# Shaping a minibinder against a CYTH domain-containing protein

A phenylalanine sits on one strand of the target, a CYTH domain-containing protein, within a site bordered by loops and a helix. All structures and effects on binding described here were computed, not measured.

Target sequence: MEIERKFLTRNVPCPLSTLTCSSITQYYISVYPTIRIRQKDQAYWLTVKGSGTLSREEFNLPLTQEEFHILQKKAETLPIIKDRYTIPLGQALVAELDIYHGALEGLITTEVEFASEKDALQFQPPSWFGTEVTYDTRYTNASLALYGIPKEKQ

Starting minibinder: MRKPKPGEPLTPKDLEALLEVERIIGELVEISAEDDRSIDEAIEEGAPFDAIGRMMMEAARRARQ

In silico complex, binder last:
């Protein structure tokens, strides 16, 4: 079981050049149920997820680069293009800072994965974390792919 | 003693997704006739989503060898 909290990022806390970075490009062939392709650096994947709310049934098929490009033509949503940086937080916690590009330019999010619900509840975000969006479905990758960055009415 | 948890039953959307994935895999690799038949039969019988997915992954792996 993965336990995760997600935040908008208020500011980038350190020089990105000092951090481990992964380049991620992701396309949805279908959002519900999820049929998704992802390139992470030099690895390519097809992911299919079941539709249940209590089930995490899924399977992943490794793809070649050519297969990824063939399937890219089937994409029905905006691409998710982002760089993911890993930032140690201490106490074995790691933040994943995602800087989005392309259609989602300007969006920066931070995610933290926890070993337990107790750790997640006790976590006090550093000052560079912004609004928590863990339960805001507008900020799932699927919603971002369908609708772009949520727009707040003023 | 706990029994193994079965996979979730197929919904109409799960079936649609599996059929689309089957078409996608068939465009990428030449699945053997035996594997293609086994996958089709599993879908028709309503086998669990995860079981059909594993069949598709194994079929693709075999075709790439």
């Amino acid at each position: 079981m993965e336990i995760e909290r997600k935040f908008l990022t208020r500011n980038v806390p350190c020089p990105l050049s000092t951090l481990t970075c992964s380049s991620i490009t992701q396309y949805y062939i279908s959002v519900y149920p999820t049929i998704r392709i992802r390139q992470k650096d030099q690895a390519y994947w097809l992911t299919v997820k079941g539709s249940g709310t209590l089930s995490r049934e899924e399977f992943n098929l490794p793809l070649t680069q050519e297969e990824f490009h063939i399937l890219q033509k089937k994409a029905e949503t905006l691409p998710i293009i982002k760089d993911r940086y890993t930032i140690p937080l201490g106490q074995a916690l790691v933040a994943e800072l995602d800087i989005y590009h392309g259609a989602l330019e300007g969006l920066i999010t931070t995610e933290v994965e926890f070993a337990s619900e107790k750790d997640a509840l006790q976590f006090q975000p550093p000052s560079w974390f912004g609004t928590e969006v863990t339960y805001d479905t507008r900020y799932t990758n699927a919603s971002l792919a369908l609708y772009g960055i949520p727009k707040e009415k003023q | 003693m706990r029994k193994p948890k079965p996979g979730e039953p197929l919904t109409p959307k799960d079936l649609e997704a599996l059929l689309e994935v089957e078409r996608i895999i068939g465009e990428l690799v030449e699945i053997s006739a035996e594997d293609d038949r086994s996958i089709d039969e599993a879908i028709e019988e309503g086998a669990p989503f995860d079981a059909i997915g594993r069949m598709m992954m194994e079929a693709a792996r075999r075709a790439r060898q």

The binder faced this residue, target F59, and its surroundings with helices 1 and 3. Each design mutated the best sequence so far, called the working design. Residues belong to the binder unless labelled as the target's.

## Design 1: F49H

F49, on helix 3, lay against target V48, K49, G50 and F59. Under F49H, predicted binding was far worse. No reliable placement emerged, suggesting that this patch preferred phenylalanine to a smaller, more polar ring.

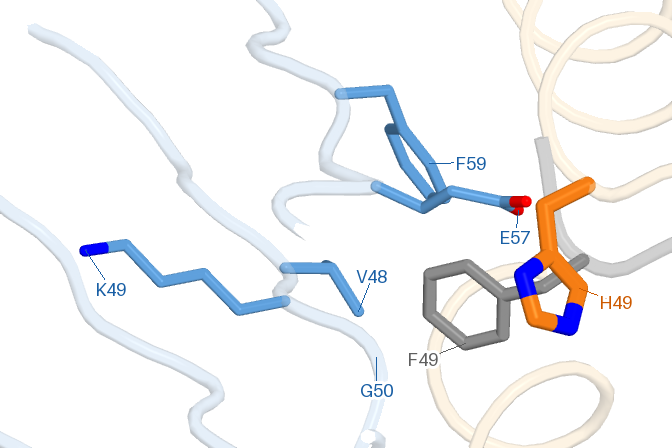
F49H overlaid on the earlier pose, with the old side chain gray, the new one orange, and target V48, K49, G50 and F59 blue. Dashes in these pictures mark polar contacts in a single prediction; some don't hold up in repeat predictions, and the text doesn't count them.

## Design 2: E8D/E27I/M56H

Loop residue E8 had no lasting contact, E27 on helix 1 formed a salt bridge with target K74, and M56 on helix 3 grazed target F59. Predicted affinity went down. D8 and H56 made no stable contacts, while I27 touched target K74 without pairing its charge, a plausible cost.

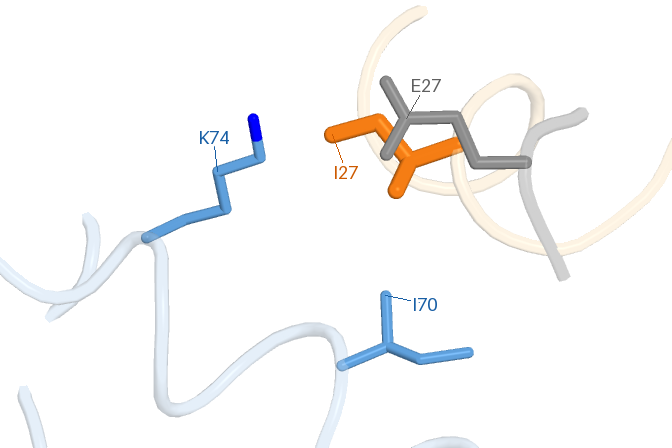
E27I beside target I70 and K74.

## Design 3: I24Q

I24, on helix 1, rested against target I29 and L71. The mutation was a loss for modelled binding. The binder's position became uncertain; perhaps glutamine's long polar side chain fitted poorly between these hydrocarbons.

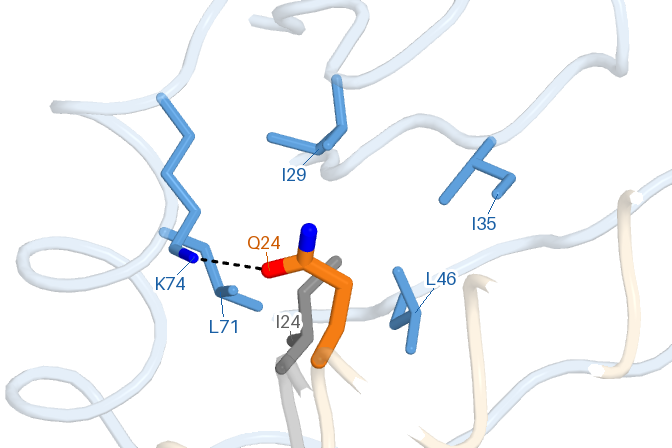
I24Q among target I29, I35 and L71.

## Design 4: D14L/E20R/I24V/A60R

On helix 1, D14 hydrogen-bonded to target S51, E20 met target I35, and I24 met target I29 and L71. A60 on helix 3 brushed target L61. The predicted verdict was strongly unfavorable. No dependable complex resulted, though leucine's side chain could not have kept D14's hydrogen bonds.

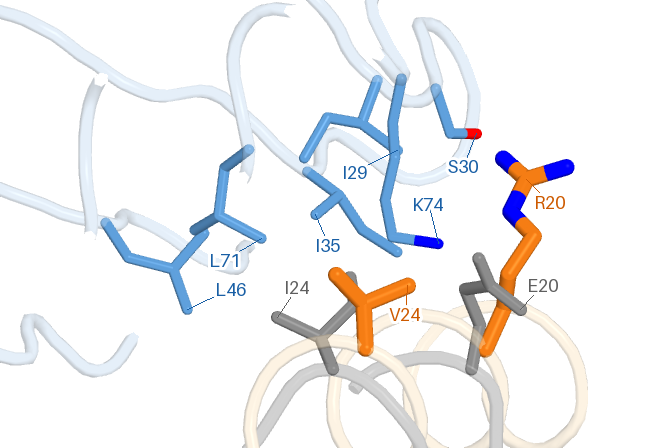
I24V and E20R overlaid on the earlier pose, near target I29, I35 and L71.

## Design 5: E27L/V29L/F49E

E27 paired with target K74, loop residue V29 skimmed target E67, and F49 covered the patch around target V48. Binding was expected to be much weaker. The binder found no clear placement, and putting a charge in place of the aromatic ring was one likely cause.

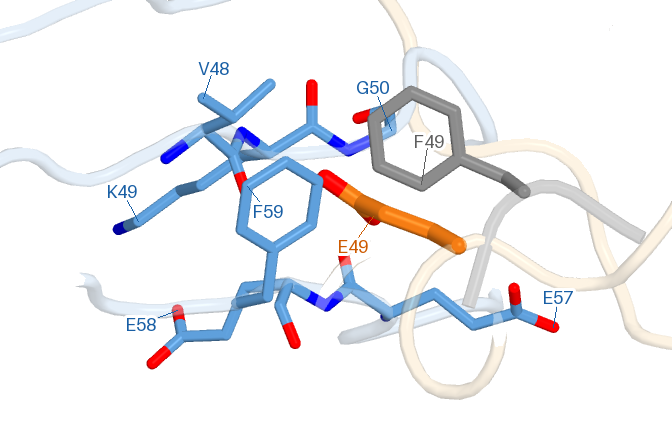
F49E overlaid on the earlier pose, near target V48, G50 and F59.

## Design 6: E20K

E20 leaned on target I35. Under E20K, predicted binding was essentially unaffected, and the mutation was not kept. K20 only grazed target S30, Y32 and I35. A new hydrogen bond from D14 to target Y32 may have offset F49's lost packing against target V48 and G50.

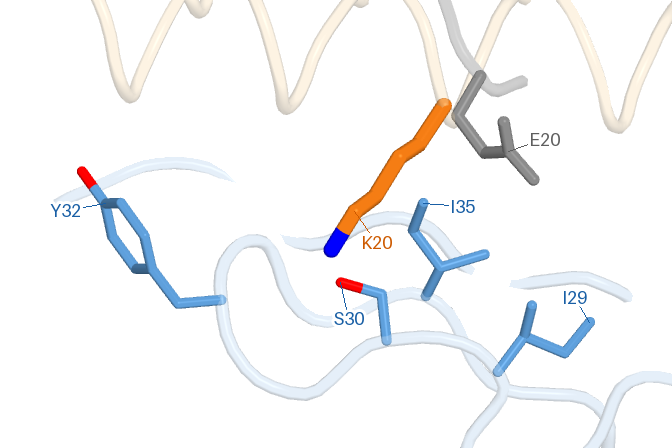
E20K beside target S30, Y32 and I35.

## Design 7: G7H

G7 lay in a loop with no persistent target contact. Predicted affinity rose, and this became the working design. H7 made no lasting contact either, but E8 now reached target L54. Replacing flexible glycine may have biased the loop's shape, although the contacts left the cause unclear.

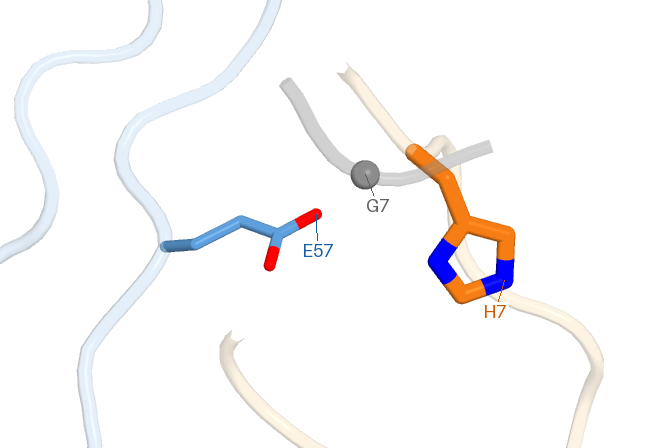
G7H shown with target E57.

## Design 8: D14M/E16I/L18F/I24Y

Along helix 1, D14 bonded to target S51, E16 touched target P33, L18 met target F59, and I24 met target I29 and L71. The combination was a heavy loss for predicted binding. No trustworthy pose remained, possibly because the added rings crowded the interface or D14's hydrogen bonds were removed.

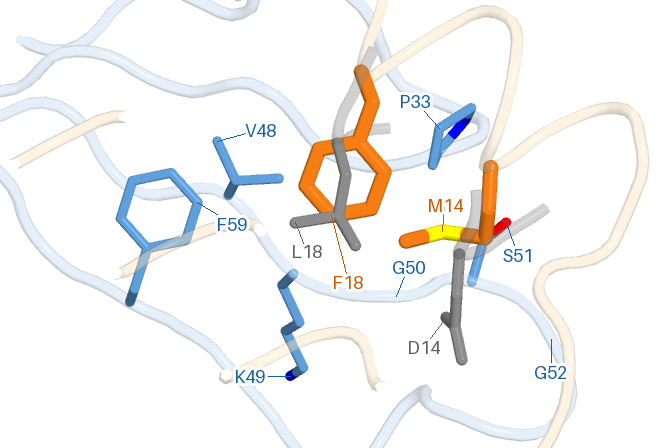
D14M and L18F near target P33, S51 and F59.

## Design 9: I24S/G53V/R54E

I24 contacted target I29 and L71. On helix 3, G53 scarcely reached target F59 and R54 had no regular partner. The computed verdict was favorable, and all three mutations entered the working design.

V53 packed against target V48 and F59, E54 met target F59, and S24 kept only glancing contacts. The binder shifted: E20 gained target I29 and a salt bridge to target K74, while F49 reached target P33. E8 left target L54, and hydrogen bonds from T11 and D14 to target S51 were lost. Valine plausibly filled space left by glycine, but its contribution was not isolated.

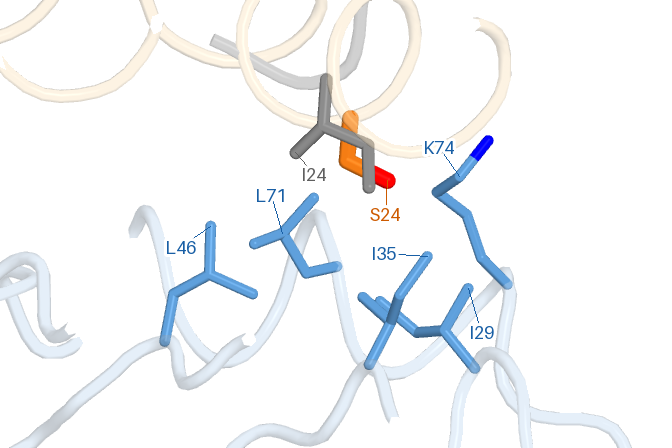
I24S near target I29, L71 and K74.

## Design 10: A17L/S24L/L28G/E54I

On helix 1, A17 touched target P33, S24 skimmed target I29, L71 and K74, and L28 nestled against target E67, I70 and L71. E54 met target F59. Much weaker binding was expected. The pose was unresolved; glycine at 28 probably left a gap against the target helix.

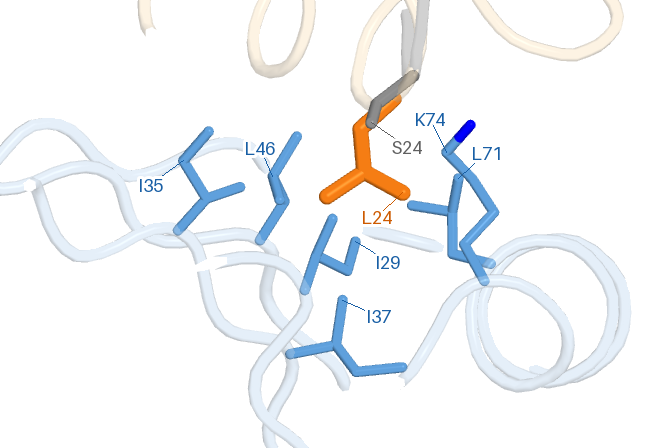
S24L overlaid on the earlier pose, near target I29, L71 and K74.

## Design 11: D14R/E27L/L28V/R64Y

D14 brushed target S51, while E27 lightly touched the target helix where L28 packed. R64, on helix 3, met target L61, hydrogen-bonded to the backbone of target P62 and paired with target E67. Under these mutations, modelled binding was far worse. No reliable pose emerged, and losing arginine's charge and reach may have contributed.

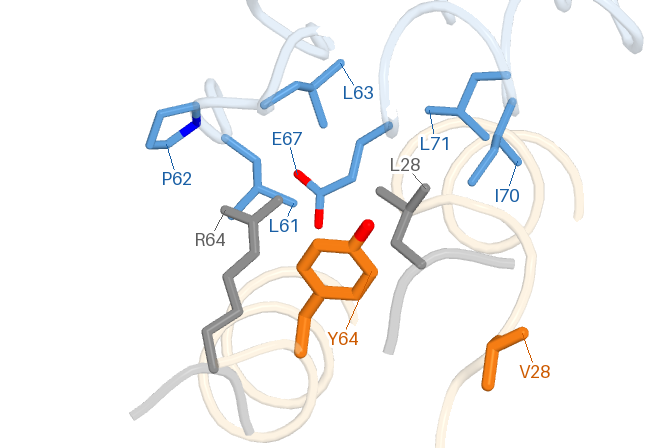
L28V and R64Y overlaid on the earlier pose, near target P62, E67 and L71.

## Design 12: F49E/D50A/E54K

F49 covered target P33, V48 and G50, while D50 and E54, also on helix 3, lay against target F59. Predicted affinity fell sharply. E49 hydrogen-bonded to target S51; K54 still packed against target F59, but A50 hardly reached it. The new bond apparently did not repay the lost packing, consistent with the earlier replacements of F49.

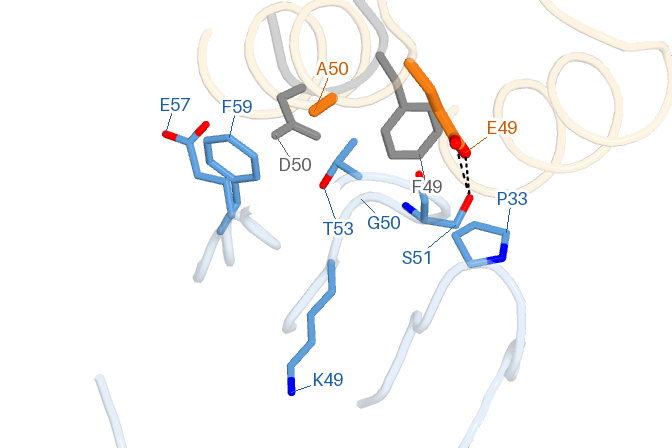
F49E and D50A near target P33, S51 and F59.

## Design 13: V21I/L28I/V53G

V21 on helix 1 touched target I35 and V48, L28 met the target helix, and V53 covered target V48 and F59. This set was a major loss for predicted binding. I21 kept its partners, I28 lost target I70, and G53 made no stable contact. Removing valine at 53 was a likely, though unproven, cause.

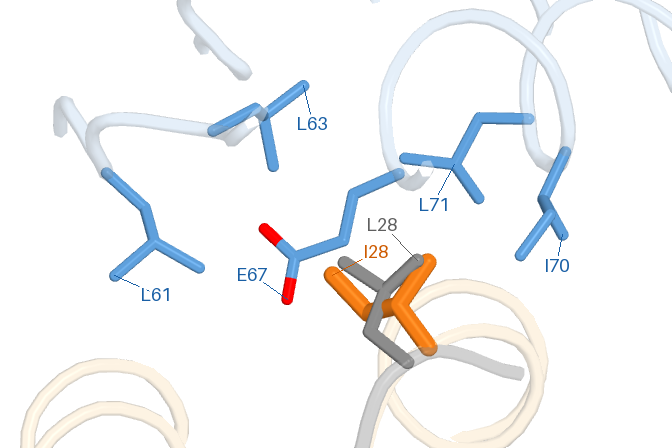
L28I beside target E67, I70 and L71.

## Design 14: K13F

K13, on helix 1, lay along target Y32 and P33. The modelled verdict was strongly unfavorable. F13 retained only target Y32, F49 lost target P33, and E20 lost both target I29 and its salt bridge to target K74. The rigid ring seemingly disturbed how the whole binder sat.

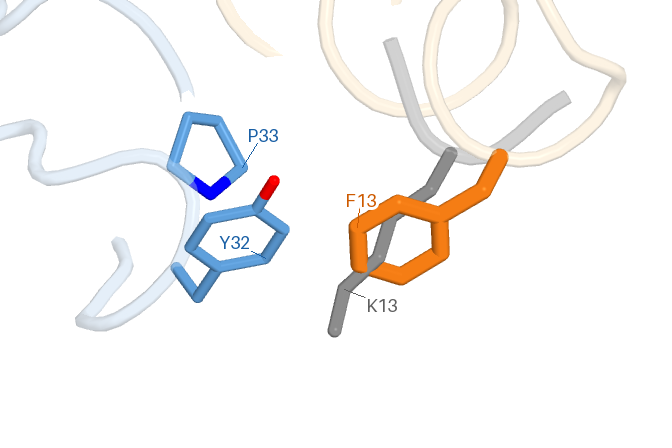
K13F beside target Y32 and P33.

## Design 15: D14E/E22Q/L28I/A47K

D14 grazed target S51, and L28 contacted target E67, I70 and L71. Neither E22 on helix 1 nor loop residue A47 had a lasting partner. Binding was expected to be stronger, and all four mutations joined the working design.

I28 kept leucine's partners, E14 brushed target P33 and S51, and Q22 and K47 remained unengaged. E27 regained its salt bridge to target K74, which may have helped. Isoleucine at 28 was evidently acceptable here, pointing to the other mutations in design 13.

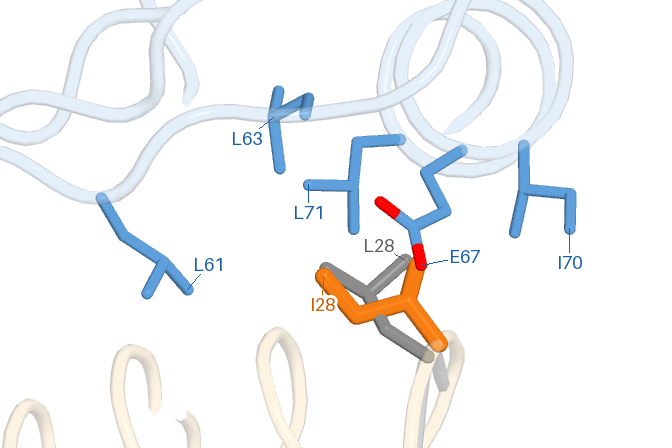
L28I with target E67, I70 and L71.

## Design 16: D50W

D50 touched target G50 and F59 and hydrogen-bonded to the backbone of target S51. Under D50W, predicted binding was about the same, so aspartate stayed. W50 spread across target K49, G50, E57 and F59; broader packing perhaps just balanced the lost hydrogen bond.

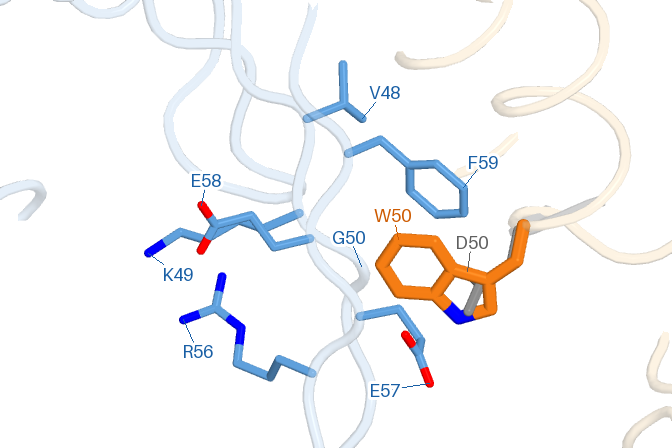
D50W near target K49, G50, E57 and F59.

## Design 17: I25V/I28N/R61F/R64K

On helix 1, I25 skimmed target L46 and I28 met the target helix. On helix 3, R61 and R64 bonded to the backbone at target N60 and P62, respectively, and R64 also paired with target E67. Predicted affinity dropped steeply. The binder could not be placed reliably, plausibly because hydrophobic packing and arginine hydrogen bonds were disrupted together.

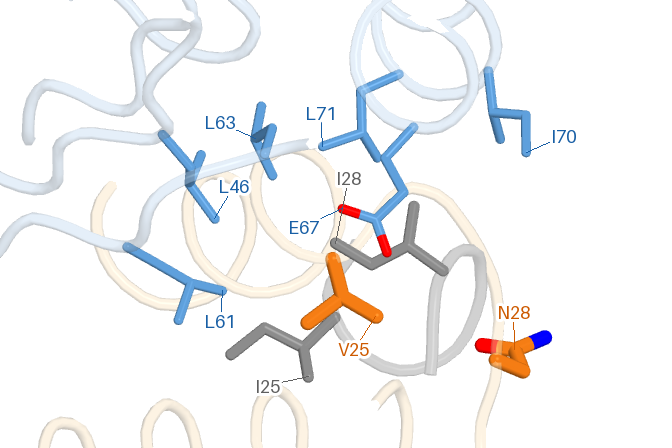
I28N and I25V overlaid on the earlier pose, near target L46, I70 and L71.

## What this target wants from a binder

Design 15 was the best overall, carrying G7H/D14E/E22Q/I24S/L28I/A47K/G53V/R54E. Its interface was modelled with confidence, and its predicted binding was far better than the starting binder's.

Final sequence: MRKPKPHEPLTPKELEALLEVQRSIGEIVEISAEDDRSIDEAIEEGKPFDAIVEMMMEAARRARQ

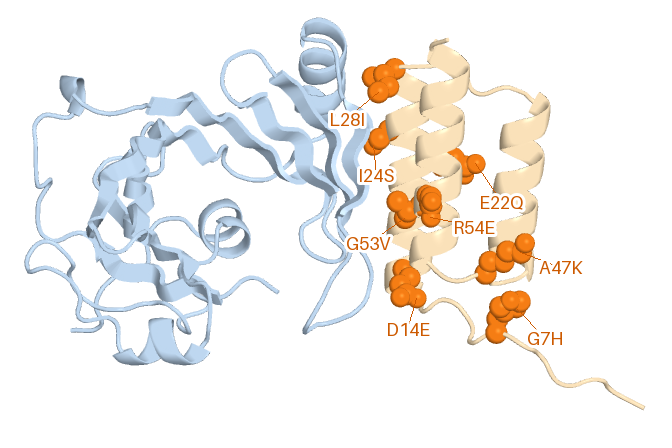
The final complex, with the target pale blue, the binder pale orange, and side chains that differ from the start as orange spheres.

The predictions favor a hydrophobic center: F49 against target P33, V48 and G50, with V53 and M57 over target V48 and F59. Helix 1 extends this surface with A17 on target P33, V21 on target I35 and V48, and leucine or isoleucine at 28 against the target helix.

Around that center, the favored design pairs acidic E20 and E27 with target K74, although R23 leaves a like charge nearby. D50 and E54 lie against target F59. D50, R61 and R64 hydrogen-bond to the target backbone, and R64 also pairs with target E67. Lysine at 20 and tryptophan at 50 were tolerated where tested, without gain.

Single mutations argue against histidine at 49, phenylalanine at 13 and glutamine at 24, and for histidine at 7 despite its lack of steady contact. Combined mutations suggest, less firmly, avoiding a charge at 49, glycine at 53, small or polar residues at 28, and replacement of R64.